User: What chemical problem does this site pose?

Expert: The target, a DUF5615 domain-containing protein from the Microgenomates group, presents mostly loops, where acidic and basic side chains surround an exposed methionine. A binder has to cover nonpolar surface without stranding those charges. The structures and binding effects discussed here are all computed, not measured.

User: The target sequence is: MSPHQDRFKLLLDEMLPKRDKFPILNKLHNLKHIVHDVKGSGLKDEDVVLLAKKQKRILISKNDKHMIDLCNINKVQLICITETMREEEIDKKIVAMLSRRLPNKSIFKISHSPRK

The starting helical minibinder, our first parent, is: MSRADIEYKLRRFFRFLRAQLRRSGKVSPADRAEIARISEELIRAARAGDARRYLRAQERLIAALARVRPDLVEHAGQFLEYLYRHLRRALAQ

Folding the sequences together gives this model.
Amino acid sequence: MSPHQDRFKLLLDEMLPKRDKFPILNKLHNLKHIVHDVKGSGLKDEDVVLLAKKQKRILISKNDKHMIDLCNINKVQLICITETMREEEIDKKIVAMLSRRLPNKSIFKISHSPRK
Amino acid sequence: MSRADIEYKLRRFFRFLRAQLRRSGKVSPADRAEIARISEELIRAARAGDARRYLRAQERLIAALARVRPDLVEHAGQFLEYLYRHLRRALAQ
Repeated sequence: MSPHQDRFKLLLDEMLPKRDKFPILNKLHNLKHIVHDVKGSGLKDEDVVLLAKKQKRILISKNDKHMIDLCNINKVQLICITETMREEEIDKKIVAMLSRRLPNKSIFKISHSPRK
Repeated sequence: MSRADIEYKLRRFFRFLRAQLRRSGKVSPADRAEIARISEELIRAARAGDARRYLRAQERLIAALARVRPDLVEHAGQFLEYLYRHLRRALAQ
């Protein structure tokens, strides 16, 4: 019998597209968007992080020092996306990362090589 | 959400948008410059609390994106409308 794939609870912040732009991630995991799928409209960054903590979700956000600092302080796991990454690449790379054993750390950076 | 919070979120979103447009080989420097000018107008409108100016700039931004990156139109439109609604609430008459 194949081992069960872990199903993570994930939260897209307001800077990212709706979950339907990440169909593989949305199929395999419990993906929500803070504005469209939960009552997280109008929140400051601090409250976005606290909502992710309350709901026990890994936050997905753009690579931003303020957000990283907030997630470290509040012990919320964060997947950081570079600004140049397209939705299809985000979908595939996060799925690939989550298909491996997730290391015990708070901040996971997903980067894209912009050339070559 | 205060007007300052709205301006902060706009600047974060436009950093993303500029990076996306720069990566696109089919978006000219002139188109990037036009979109940057409209983005600054949105920021100025939010800072000034001018909802009509914001809506006009939003329409111009969406039209410009539709010409060069139609794939971004839905996301940008929904994000800017989300902030517009909070701008109106912050200005509550």

What does F13I do in its helix 1?

Expert: It brings a large predicted loss. Binder Phe13 only grazes target Met15, and the variant cannot be placed reliably on the target. So light a contact doesn't explain the drop; the ring may support the binder's own core.

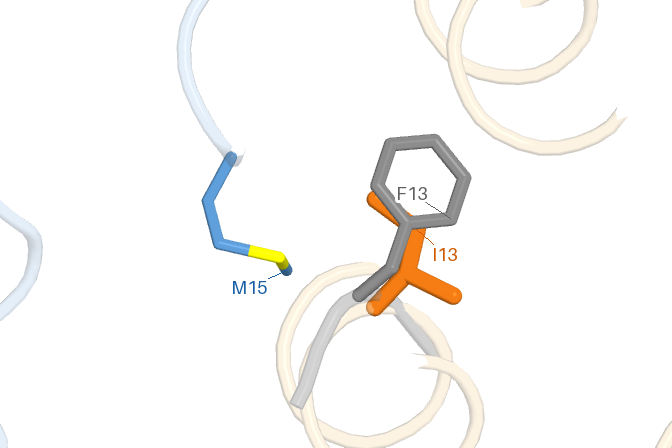
F13I near target Met15, with the old side chain gray, the new one orange and target residues blue. Here and below, any dashes link polar atoms that lie close in one sampled model; the text follows the consensus of the predictions, so the two can differ.

User: And K9R, in the same helix?

Expert: Predicted affinity is lower. Binder Lys9 pairs with target Glu14 and Asp45, rests against Met15 and hydrogen-bonds to the Leu43 backbone. Arginine keeps Glu14 and Leu43 but loses Asp45 and Met15, suggesting that lysine's compact tip fits better between the acids.

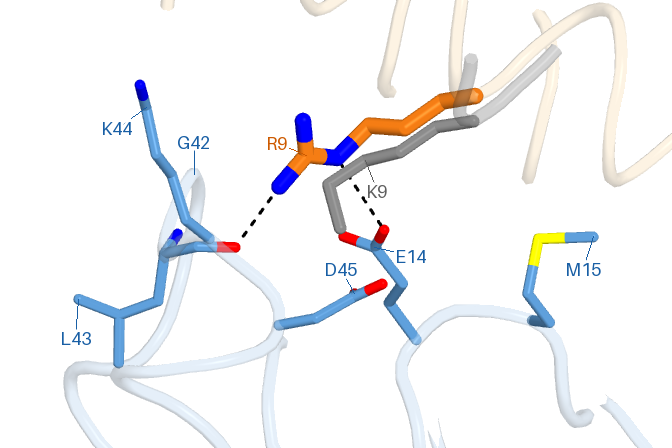
K9R among target Glu14, Met15, Leu43 and Asp45.

User: What about D5S in helix 1 with F79I in helix 4?

Expert: The pair underperforms in silico. Ser5 gives up the aspartate's contact with target Lys44, while Ile79 touches Met15 but, unlike phenylalanine, misses Glu14. Either shortfall could be responsible.

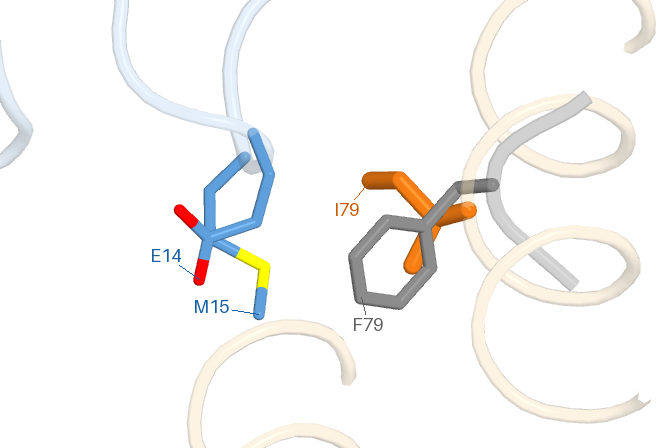
F79I beside target Glu14 and Met15.

User: How does F16W fare in helix 1?

Expert: Computed binding goes down. Tryptophan keeps the phenylalanine's packing against target Lys62 and Glu83 and adds a hydrogen bond to the Glu83 backbone. However, binder Tyr82 loses target Ser41 and Gly42, so the bigger ring may shift how the binder sits.

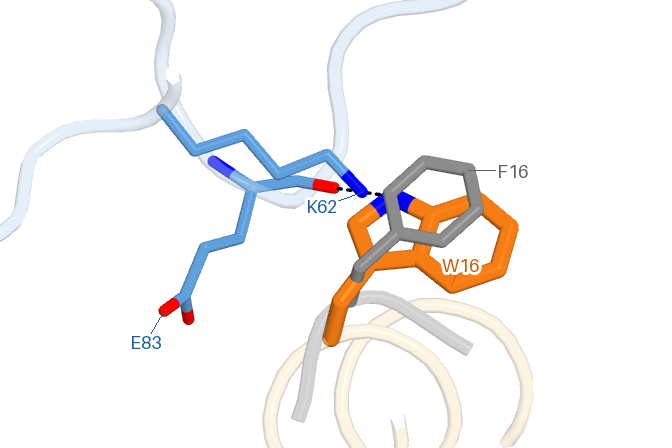
F16W beside target Lys62 and Glu83.

User: And E74R with Y82F, both in helix 4?

Expert: Together they are predicted to impair binding, with no dependable bound arrangement. In the parent, Glu74 pairs with target Lys21, and Tyr82 lies against Glu14, Val35 and Ser41 while hydrogen-bonding to the Gly42 backbone. The charge reversal, the missing hydroxyl or both could matter.

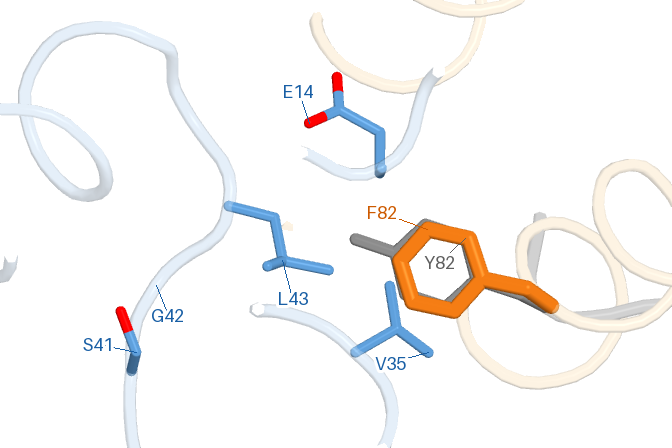
Y82F near target Glu14, Val35, Ser41 and Gly42.

User: What follows from R12A in helix 1 plus R69M in a loop?

Expert: A predicted loss. Binder Arg12 forms salt bridges with target Asp13 and Asp45, hydrogen-bonds to Ser61 and touches Met15 and Asp64; alanine retains only Met15. Met69 removes a positive charge near target Arg86, so leaving the acids unpaired is the likelier cause, though it isn't isolated.

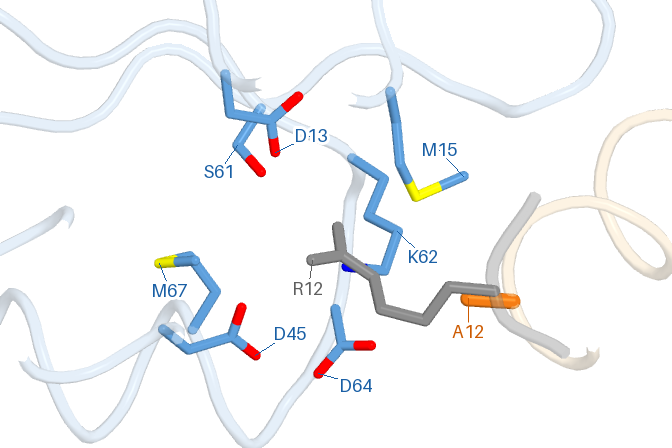
R12A near target Asp13, Met15, Asp45, Ser61 and Asp64.

User: What does H86A do in helix 4?

Expert: Predicted affinity is much higher, and this becomes the parent. Histidine hydrogen-bonds to target Ser41 and presses against Gly42, whereas alanine merely brushes Gly42. Elsewhere, binder Tyr8, Lys9 and Gln78 gain contacts with target His66, Lys44 and His36, respectively. Removing bulk may let the binder settle better, outweighing the lost bond.

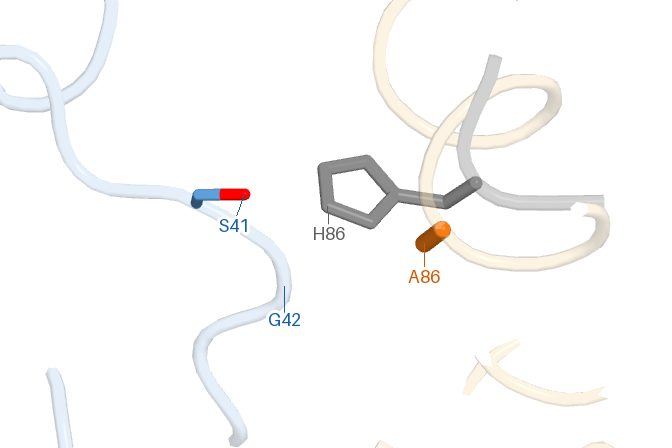
H86A beside target Ser41 and Gly42.

User: And F16R, in helix 1?

Expert: It underperforms the new parent in silico. Arginine still touches target Lys62 and bonds to the Asn63 backbone, but loses the ring's packing on Glu83. Taken with tryptophan, this suggests that phenylalanine's fit matters more here than an added hydrogen bond.

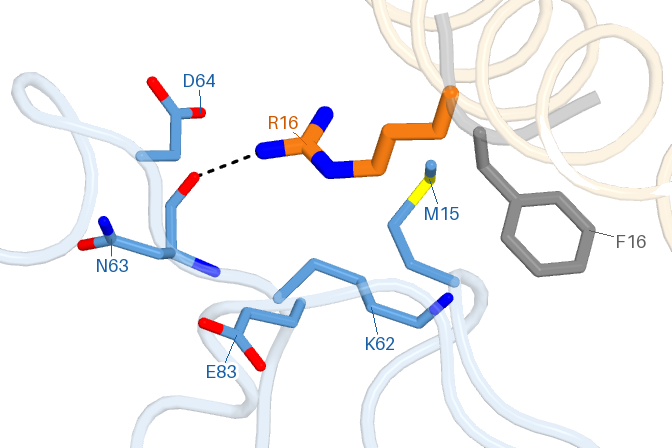
F16R near target Lys62, Asn63 and Glu83.

User: How about Y8N in that helix?

Expert: Computed binding holds about level, so Tyr8 stays. The tyrosine hydrogen-bonds to target Asp45 and Asp64 and touches His66, while asparagine makes no lasting contact. Those interactions apparently add little, perhaps because water serves these polar groups equally well.

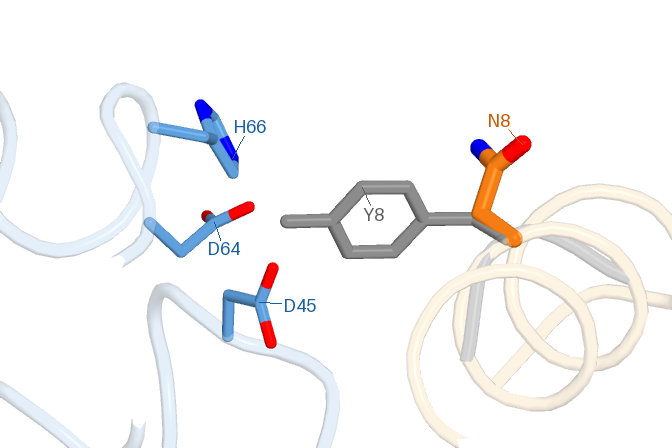
Y8N near target Asp45, Asp64 and His66.

User: What of R15M in helix 1 with Q78H in helix 4?

Expert: Predicted affinity is essentially unchanged, and neither is kept. Binder Met15 abandons the arginine's salt bridges to target Asp64 and Glu83, while His78 touches Lys18 and His36 as glutamine does. Those bridges look dispensable, unless the changes offset each other.

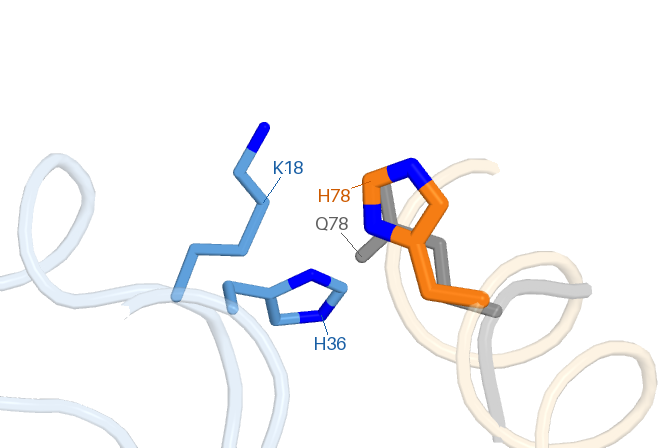
Q78H beside target Lys18 and His36.

User: And F79G, in helix 4?

Expert: It is predicted to impair binding severely. Glycine loses the ring's packing against target Glu14 and Met15, although binder Leu83 now reaches Met15. The change probably leaves a gap and also loosens the helix.

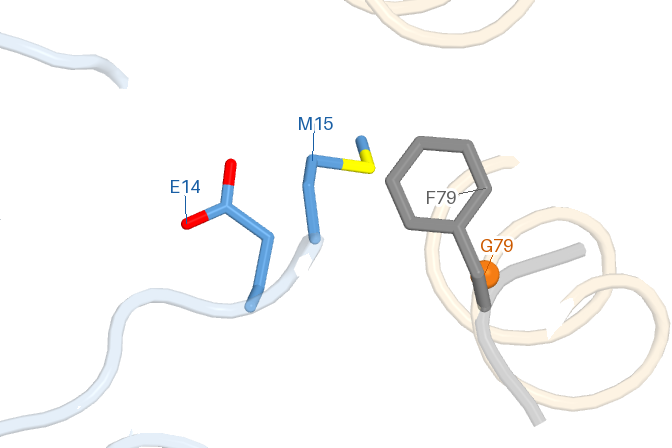
F79G beside target Glu14 and Met15.

User: What happens with R12E in helix 1?

Expert: Computed binding falls sharply. Arginine's salt bridges to target Asp45 and Asp64 disappear, and glutamate puts a negative charge beside Asp64, with a backbone hydrogen bond to Lys62 as its only attachment. Like the alanine variant, this points to a need for positive charge here.

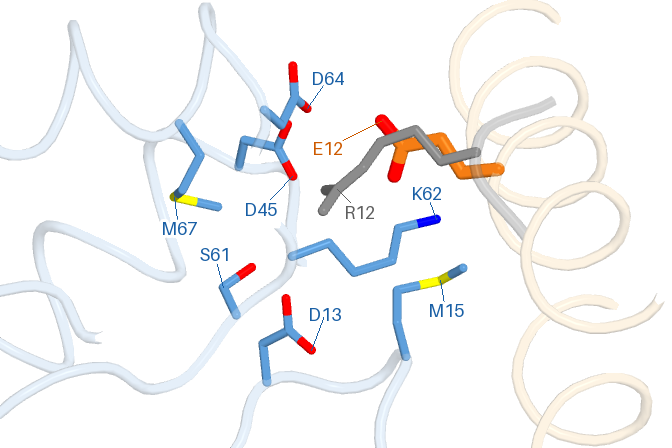
R12E among target Asp45, Lys62 and Asp64.

User: How does H75N do in helix 4?

Expert: It outperforms the parent in silico and replaces it. Asparagine preserves histidine's hydrogen bond to the target Met15 backbone and its contact with Pro17, giving up Leu16. Binder Asp71 also gains a salt bridge to target Arg86. A smaller side chain may make the same bond with less crowding.

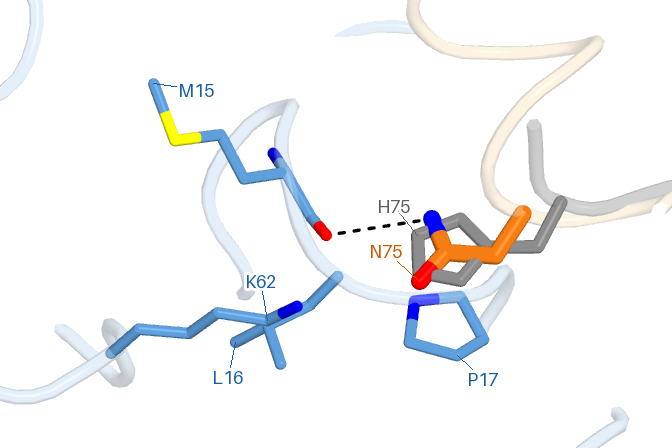
H75N beside target Met15, Leu16 and Pro17.

User: And L91V, near the end of helix 4?

Expert: There is no clear predicted difference, so Leu91 remains. Neither side chain makes sustained contact with the target, which fits a position outside the interface.

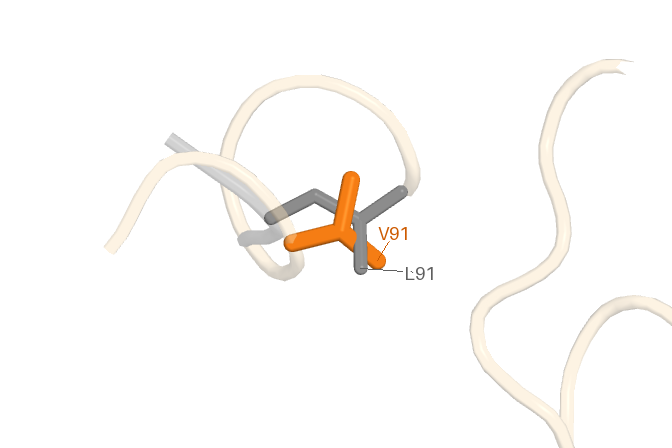
L91V, with no target residue close enough to draw.

User: What about R23Y in a loop with Q78S in helix 4?

Expert: The pair gives a predicted gain and becomes the parent. Arg23 touches target Thr84; tyrosine covers both Thr84 and His112, and removes a positive charge from the vicinity of Arg86. Ser78 gives up glutamine's hydrogen bonds to His36 and the Leu16 backbone, only skimming Lys18 and His36. The tyrosine is a plausible source of the gain, but neither change appears alone.

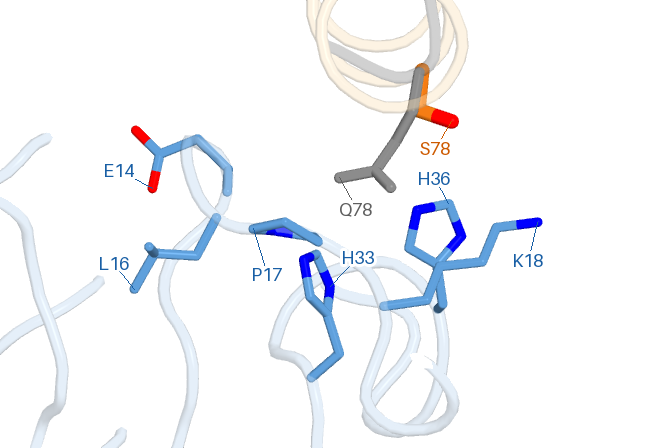
Q78S near target Leu16, Lys18 and His36.

User: And S78R, in helix 4?

Expert: Computed binding stays about the same, and Ser78 is retained. Arginine reaches much further, hydrogen-bonding to target His36 and the backbones of Glu14 and Leu16 and lying against Lys18. The cost of ordering and desolvating it may cancel those bonds.

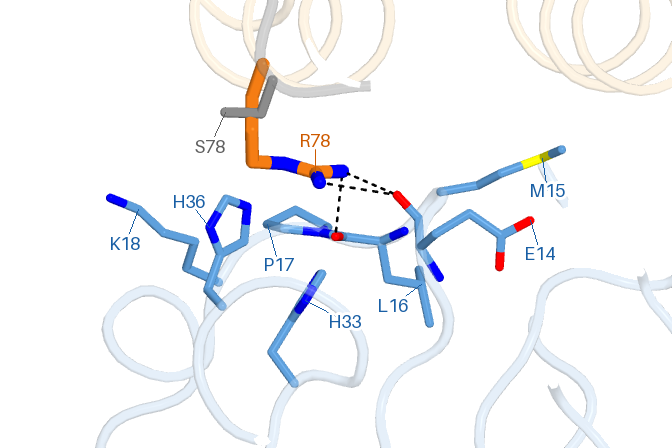
S78R among target Glu14, Leu16, Lys18 and His36.

User: Which design comes out best overall?

Expert: The one carrying R23Y, H75N, Q78S and H86A. Its predicted affinity is much higher than the starting design's, and its interface is modelled with confidence.

Its sequence is: MSRADIEYKLRRFFRFLRAQLRYSGKVSPADRAEIARISEELIRAARAGDARRYLRAQERLIAALARVRPDLVENAGSFLEYLYRALRRALAQ

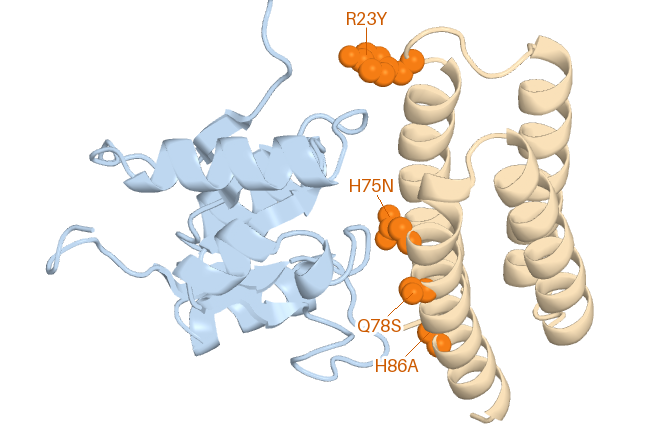
The final complex, with the target pale blue, the binder pale orange and side chains that differ from the start as orange spheres.

User: What does this target want from a binder?

Expert: The predictions favor aromatic packing around target Met15, flanked by positive charges that meet Glu14, Asp45 and Asp64. On the binder, that means Phe13, Phe16 and Phe79, together with Lys9 and Arg12. They also favor a small residue at position 86, facing target Gly42, and asparagine at 75 to bond with the Met15 backbone.

Binder Tyr23, Glu74 and Tyr82 look worth keeping, although the evidence for each comes from paired changes. Positions 8, 78 and 91 seem tolerant, as perhaps does 15.

The predictions argue against an acid at 12, glycine at 79, isoleucine at 13, arginine at 9, and tryptophan or arginine at 16. Throughout, good fit appears to count for more than extra hydrogen bonds.